# Mutations in a minibinder designed against a bacterial HIT domain-containing protein

The target was a bacterial HIT domain-containing protein with the sequence: MDCIFCKIASKLIKAELVDETGDLVVIKDASPQAPVHLLVIPKKHYTSILDCATDTRLMGEMAAAAVRAATRAGIDASGFRIAVNTNDEGGQTVFHLHMHVLGGRQLTGRLG

The starting minibinder had the sequence: GRAEIERILAPVRAYLRRRLPPSEESLYRQIVETLRIFAIYSGAELGAADYIASIRESLDARPPDMSPGDLANPVEARVEARA

Computed backbone of the complex, before any changes:
């Protein structure tokens, strides 16, 4: 699969990495919706969370990476939101699993 | 910068709006977001005509059973080949 996030995670497309582990990369979102808007992206291609629902280790690692990135960005104490969008009605537009980290301003309480 | 990329992508979005029916809003969003990510992170110096040509070729070659996510990737690959 030649998806854009696979190419970024494999460094075929040079994006500025905020963080990297053996299994994950963290980048800034290309169209930020908050002063801090990061993406936690597995290096392995999963189309969505549906493809890795039983991989609790990966999901835990993604959440931990989100917390580290939020802390480095200075939004841990003030607050941040994480979100994983799934399929069209969940708002997913790139079909490679990714977790959003949003903060740096007052977020609304609305989730939909 | 990002301002120039948005200027280049504006006619691309307009082309997509003319080419795709409102029922394919999901495909529109997938293509636009994929190309924005490419344009911002690849450093490629492509004009709107390059993006539009890649979209046109992919839509003209579209198999009837291709899912929307499957089309955004071939569009991006054609754009990358032009870069």
């Amino acid at each position: 699969m030649d998806c854009i996030f696979c190419k970024i995670a494999s460094k075929l497309i040079k994006a500025e990495l905020v963080d990297e582990t053996g299994d994950l990369v963290v980048i800034k979102d290309a169209s930020p919706q908050a002063p801090v808007h990061l993406l936690v992206i597995p290096k392995k291609h999963y189309t969505s969370i549906l493809d890795c629902a039983t991989d609790t280790r990966l999901m835990g690692e993604m959440a931990a990476a989100a917390v580290r990135a939020a802390t480095r960005a200075g939004i841990d104490a003030s607050g941040f939101r994480i979100a994983v969008n799934t399929n069209d009605e969940g708002g997913q537009t790139v079909f490679h699993l990714h977790m959003h980290v949003l903060g740096g301003r007052q977020l609304t309480g609305r989730l939909g | 910068g990002r301002a120039e990329i948005e200027r280049i992508l504006a006619p691309v979005r307009a082309y997509l709006r003319r080419r795709l029916p409102p029922s394919e809003e999901s495909l529109y969003r997938q293509i636009v977001e994929t190309l924005r990510i490419f344009a911002i992170y690849s450093g490629a110096e492509l004009g709107a005509a390059d993006y539009i040509a890649s979209i046109r070729e992919s839509l003209d070659a579209r198999p009837p059973d291709m899912s929307p996510g499957d089309l955004a990737n071939p569009v991006e690959a054609r754009v990358e080949a032009r870069a």

All structures and outcomes described here were predicted by computation, and none was measured in an experiment.

## E76L

With E76L, predicted binding to the target improved. In helix 4 of the binder, E76 had rested against target I4 and K7 and formed a salt bridge with the lysine. Leucine gave up the bridge but kept both neighbours, while binder F38 lost contact with target I4. A nonpolar side chain probably suited the surface formed by the isoleucine and the aliphatic stem of the lysine. This variant became the parent sequence, the base for further mutation and comparison.

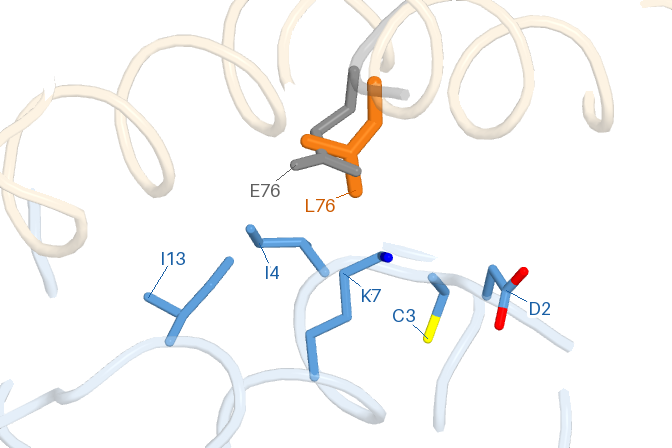
E76L beside target D2, C3, I4, K7 and I13, with the old side chain in gray, the new one in orange and target residues in blue. Only one of the repeated predictions is pictured each time, with dashes for its possible hydrogen bonds; the text goes by what most predictions agree on, which may be fewer bonds.

## G69T

Incorporating G69T raised the predicted affinity. Glycine at this helix 4 position had made no stable contact with the target, whereas threonine reached target F95. Covering part of that aromatic ring with a small side chain plausibly accounted for the gain, and the mutation was carried forward.

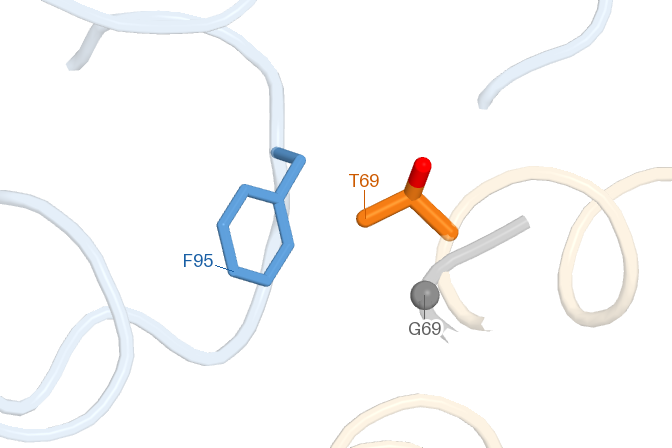
G69T shown with target F95.

## I40V

It seemed that I40V left the modelled affinity higher. Both side chains lay against target A30 from helix 2 of the binder, so the contacts alone did not explain the difference. Valine, one carbon smaller, may have fitted more easily against this target loop. V40 joined L76 and T69 in the parent sequence.

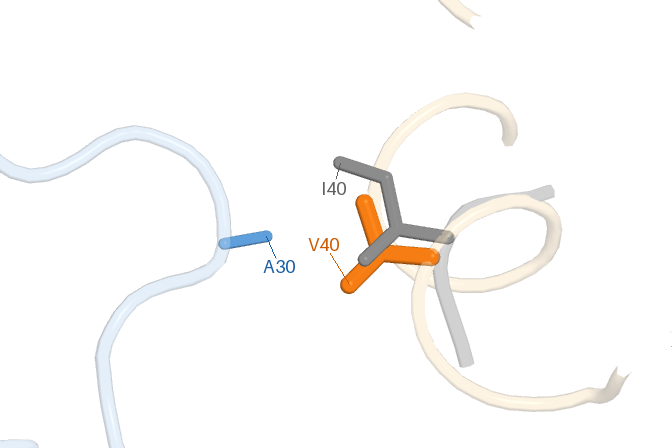
I40V next to target A30.

## E80M

When it came to E80M, predicted binding stayed about where it was. Methionine in helix 4 gave up the glutamate's salt bridge to target K7, but still touched that residue and also reached target I13. Binder L76, meanwhile, lost contact with target K7. The gains and losses may have cancelled, and the parent sequence was unchanged.

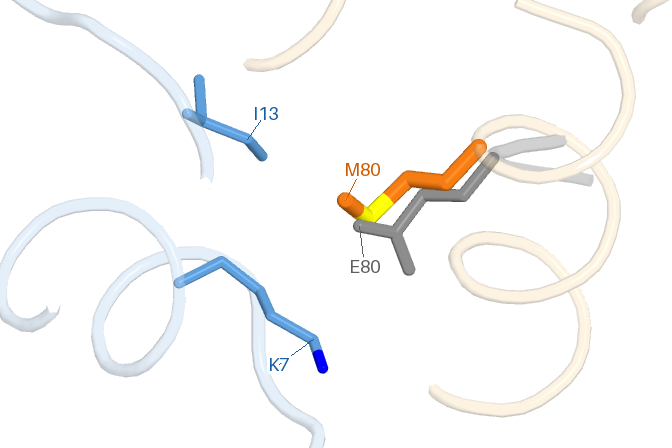
E80M with target K7 and I13.

## N73R

Introducing N73R sharply reduced the predicted affinity. In helix 4, N73 had sat against target D2 and C3. Arginine formed a salt bridge with the aspartate but no longer touched the cysteine, which suggested that a close fit to this loop mattered more than an added charge pair. The mutation was not kept.

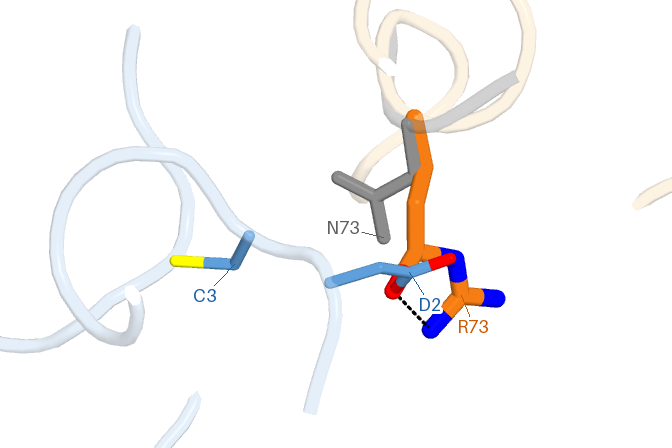
N73R beside target D2 and C3.

## V40E

V40E appeared to leave the computed affinity far lower. Glutamate still met target A30, but placed a carboxylate beside a methyl group, where it probably lost water without gaining a polar partner. A contact that binder T69 made with target T47 in the parent sequence also disappeared. Valine was retained.

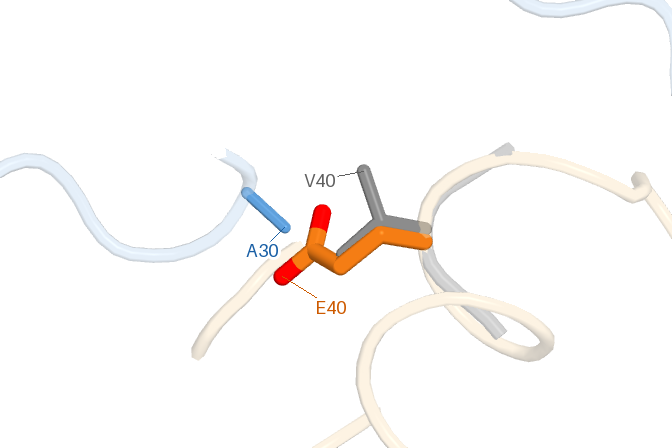
V40E shown against target A30.

## E33L

In the case of E33L, predicted binding became much worse. In helix 2, E33 had touched target T93 and V94 while lying near the like charge of target D29. Leucine removed that repulsion and kept both contacts, so the contacts offered no clear explanation. A bulky, branched nonpolar group may have been poorly suited to this partly polar site. The variant was set aside.

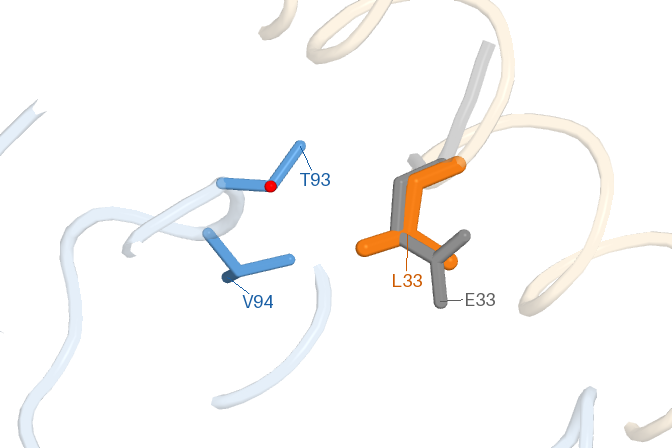
E33L with target T93 and V94.

## R29N + S42A

Incorporating R29N + S42A lowered the expected affinity. Both mutations lay in helix 2. R29 had leaned on target T93, which the shorter asparagine only grazed, while position 42 stayed at the fringe of target I13 as either serine or alanine. Binder T69 also lost target T47. The reduced reach at position 29 was a plausible cause, but the effects could not be separated, and neither mutation was kept.

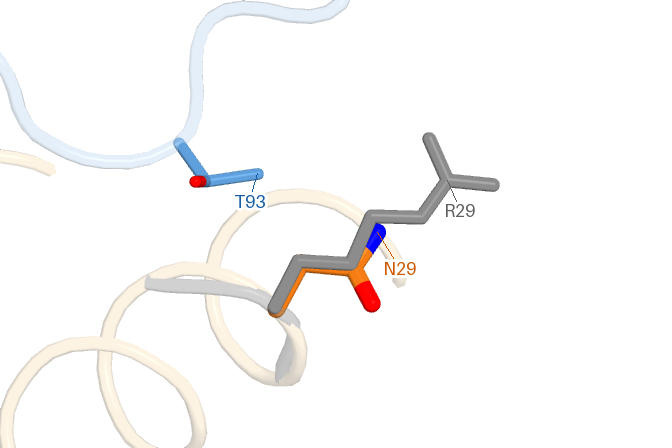
R29N beside target T93.

## R2Q

It seemed that R2Q left the predicted affinity essentially where it was. In helix 1, R2 had donated a hydrogen bond to the backbone of target A30, whereas glutamine found no lasting partner on the target. That bond therefore appeared to contribute little. The parent sequence kept R2.

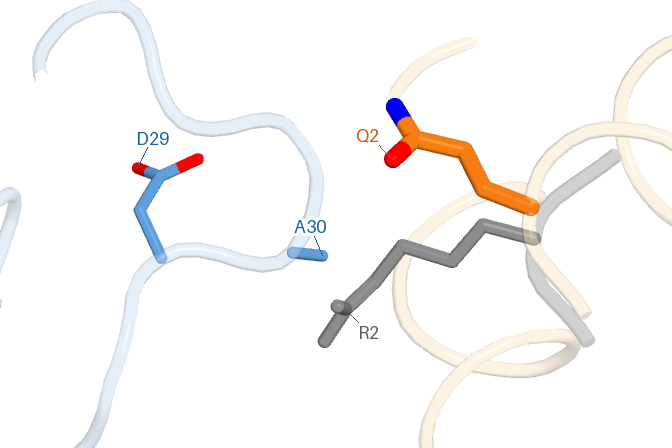
R2Q with target D29 and A30.

## E24D + E80M

As for E24D + E80M, predicted binding worsened. Binder position 24, in a loop, had no persistent target contact with either acidic residue. M80 again traded the salt bridge with target K7 for contact with target I13. Since E80M alone had been about neutral, the loss pointed to E24D or to the combination, although the contacts did not show why. The pair was not carried forward.

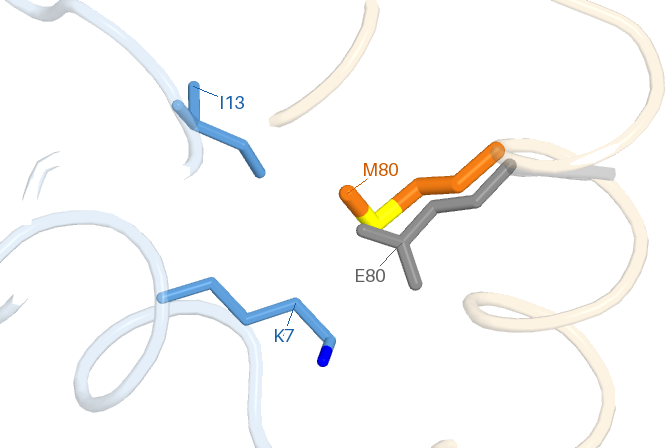
E80M shown beside target K7 and I13.

## T34F

Introducing T34F greatly reduced the modelled affinity. In helix 2, T34 had rested on target I4, and phenylalanine extended to target V94 as well. Binder R36 gained contact with target A30 and S31, and binder Y41 with target I8. In helix 4, however, T69 lost target T47 and N73 lost target C3. The large ring may have shifted the binder out of its preferred seating despite the added contacts. Threonine was retained.

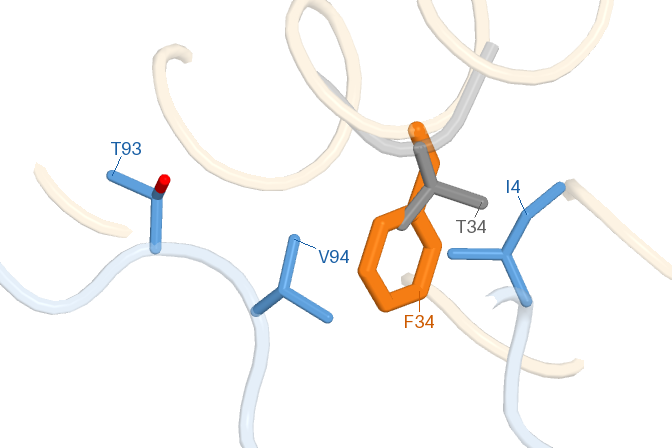
T34F among target I4, T93 and V94.

## R29L

R29L appeared to leave the predicted affinity lower. Leucine touched target T93 as arginine had, so no lost contact accounted for the result. Together with the variant containing R29N, this suggested that the length or positive charge of arginine was useful here. R29 stayed in the parent sequence.

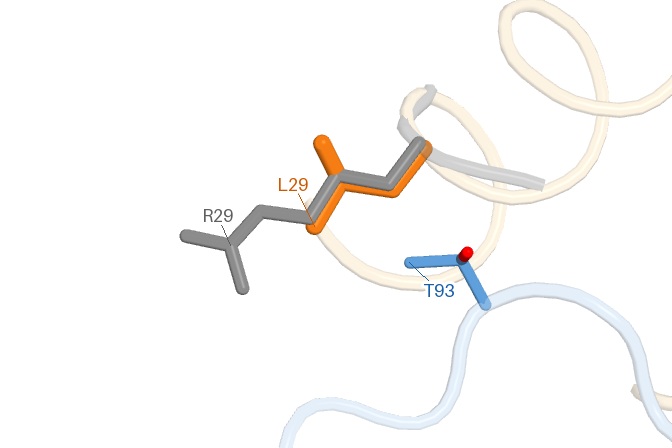
R29L next to target T93.

## Q30N + T34Y

When it came to Q30N + T34Y, computed binding was far worse. In helix 2, N30 kept the glutamine's contact with target F95 and added a hydrogen bond to the backbone of target T93. Y34 retained target I4 and reached target V94. Elsewhere, binder F38, T69 and N73 lost target I13, T47 and C3, respectively. The resemblance to T34F suggested crowding by the aromatic ring, though neither mutation was tested alone. Both were discarded.

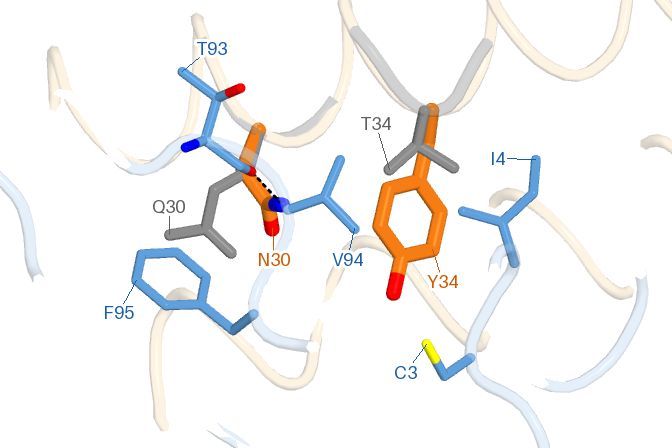
Q30N + T34Y with target C3, I4, T93, V94 and F95.

## R2V

Incorporating R2V reduced the predicted affinity. The hydrogen bond to the backbone of target A30 vanished, but R2Q had lost it without evident cost. This time binder Q30 also gained target T93, while binder E33 lost target V94 and binder T69 lost target T47. Valine favors helices less than arginine or glutamine does, and may have unsettled helix 1 and its neighbours. It was not adopted.

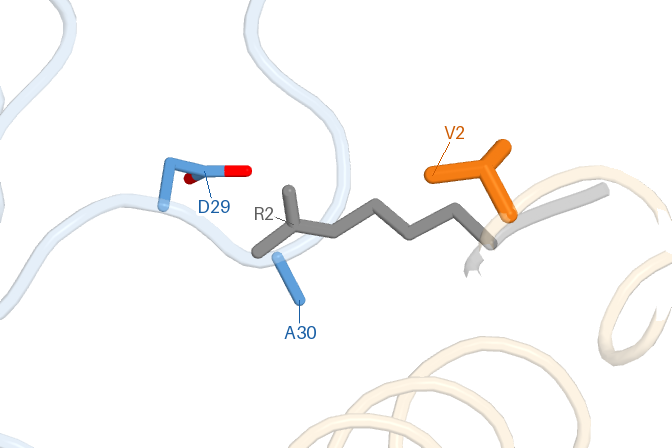
R2V shown with target D29 and A30.

## R36Y

It seemed that R36Y left the expected affinity lower. In the parent sequence, R36 of helix 2 only brushed target S31. Tyrosine settled against both target A30 and S31, while binder T69 lost target T47. A rigid ring against this loop may have cost more in overall fit than it gained locally, and arginine was kept.

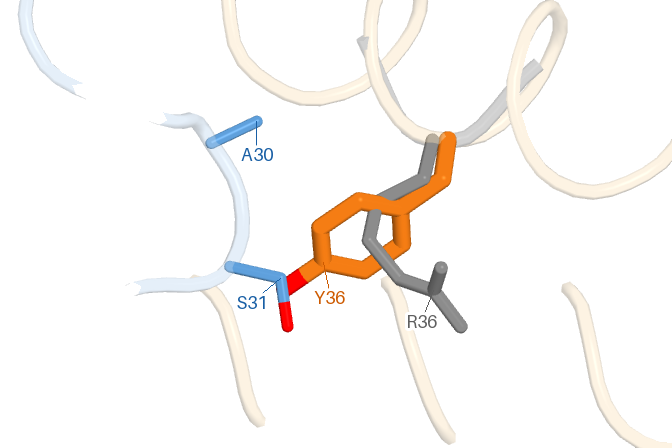
R36Y beside target A30 and S31.

## E33A + E80M

With E33A + E80M, predicted binding improved. Alanine removed the negative charge near target D29 and only skimmed target T93 and V94. M80 touched target K7 and I13 without the former salt bridge, and binder L76 again lost target K7. Because E80M alone had changed little in the same parent sequence, the gain probably came from E33A or from the pairing. The contrast with E33L suggested that removing the charge helped only when the replacement was small. Both mutations entered the parent sequence.

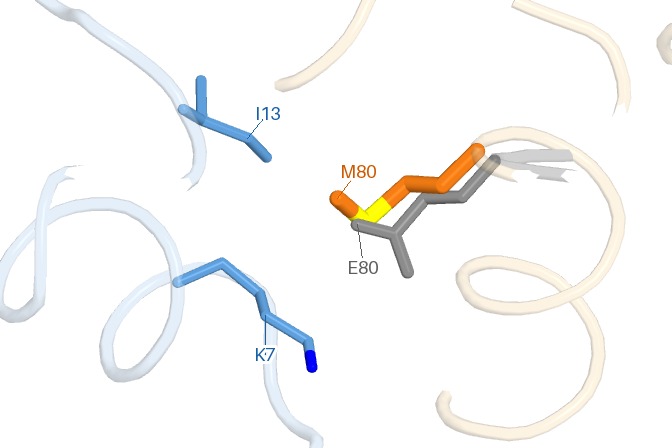
E80M next to target K7 and I13.

## M80W

Introducing M80W lowered the computed affinity. Tryptophan kept target K7 and I13 and added target L12, while binder F38 regained target I4 and binder L76 regained target K7. These additions did not explain the decline, although the rigid indole may have been harder to accommodate than flexible methionine. M80 was retained.

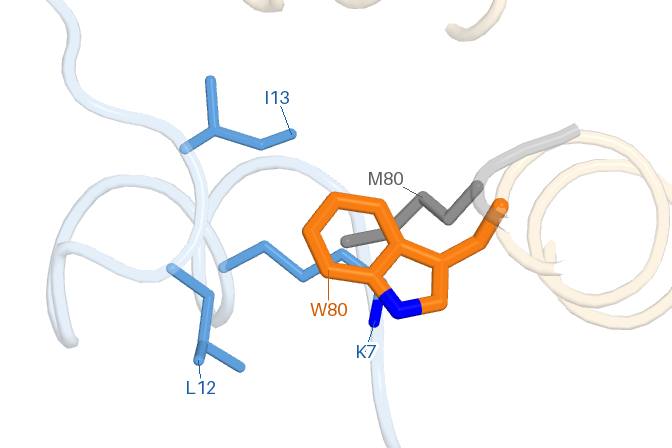
M80W with target K7, L12 and I13.

## T69L

T69L appeared to leave the predicted affinity much lower. Threonine had spanned target T47 and F95, whereas leucine touched only the phenylalanine. Nearby, binder L76 gained target K7 but lost target C3. The site probably suited a compact, partly polar residue, and the larger leucine may have displaced helix 4. The mutation was not kept.

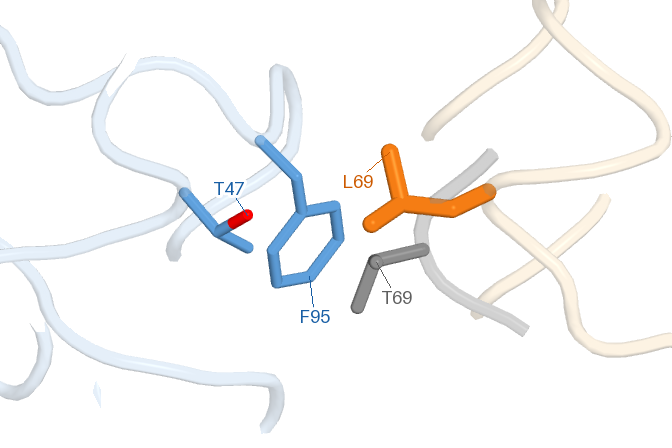
T69L beside target T47 and F95.

## N73I

In the case of N73I, modelled binding worsened. Isoleucine met target D2 and C3 just as asparagine had, leaving the cause unresolved by the contacts. Taken with N73R, the result suggested that a small, neutral amide suited this acidic loop better than a hydrophobic branch or a long cation. The parent sequence kept N73.

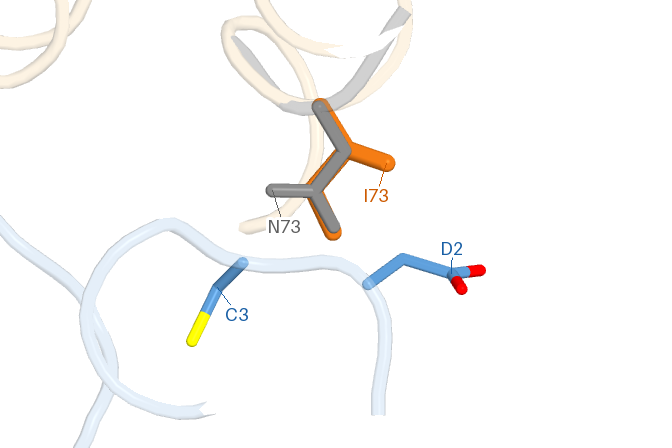
N73I shown with target D2 and C3.

## E33A + I40V + G69T + E76L + E80M

The best design overall carried these five mutations and was predicted to bind far better than the starting minibinder, with a confidently modelled interface.

Its sequence was: GRAEIERILAPVRAYLRRRLPPSEESLYRQIVATLRIFAVYSGAELGAADYIASIRESLDARPPDMSPTDLANPVLARVMARA

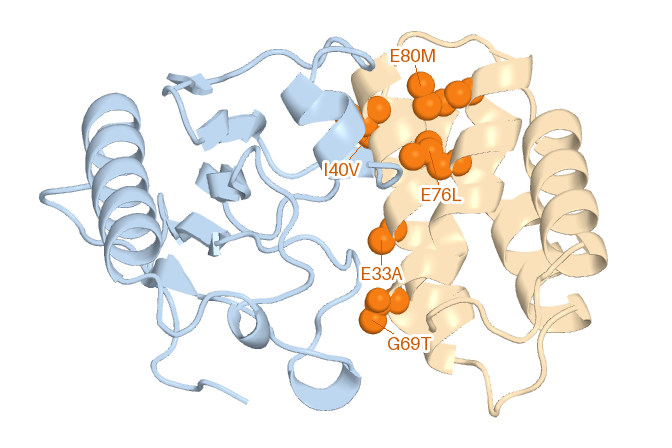
The whole final complex, with the target in pale blue, the binder in pale orange and side chains that differ from the start as orange spheres.

The predictions favored an interface carried by binder helices 2 and 4. In helix 2, T34 and I37 covered target I4, with I37 also reaching target F5 and A30. Binder F38 met target I13, and binder V40 met target A30. Binder Y41 lay against target A15 and hydrogen-bonded to the backbone of target K28, while the polar binder residues S26, R29 and Q30 engaged target D88, T93 and F95, respectively. Binder S26, I37, F38 and Y41 were never varied, so their roles rested on the modelled structure alone.

Where alternatives were compared, the predictions favored arginine at binder position 29, compact threonines at 34 and 69, a small hydrophobic residue at 40, asparagine at 73 and leucine at 76. Alanine at 33, near target D29, was favored in combination with methionine at 80, a position where methionine and glutamate had otherwise performed alike. The choices to avoid were aromatic rings at 34, 36 and 80, leucine at 29, 33 and 69, a negative charge at 40, arginine or isoleucine at 73, and valine at 2. On the whole, the predictions for this target rewarded side chains matched to the size and polarity of their site more than those that simply added bulk or a salt bridge.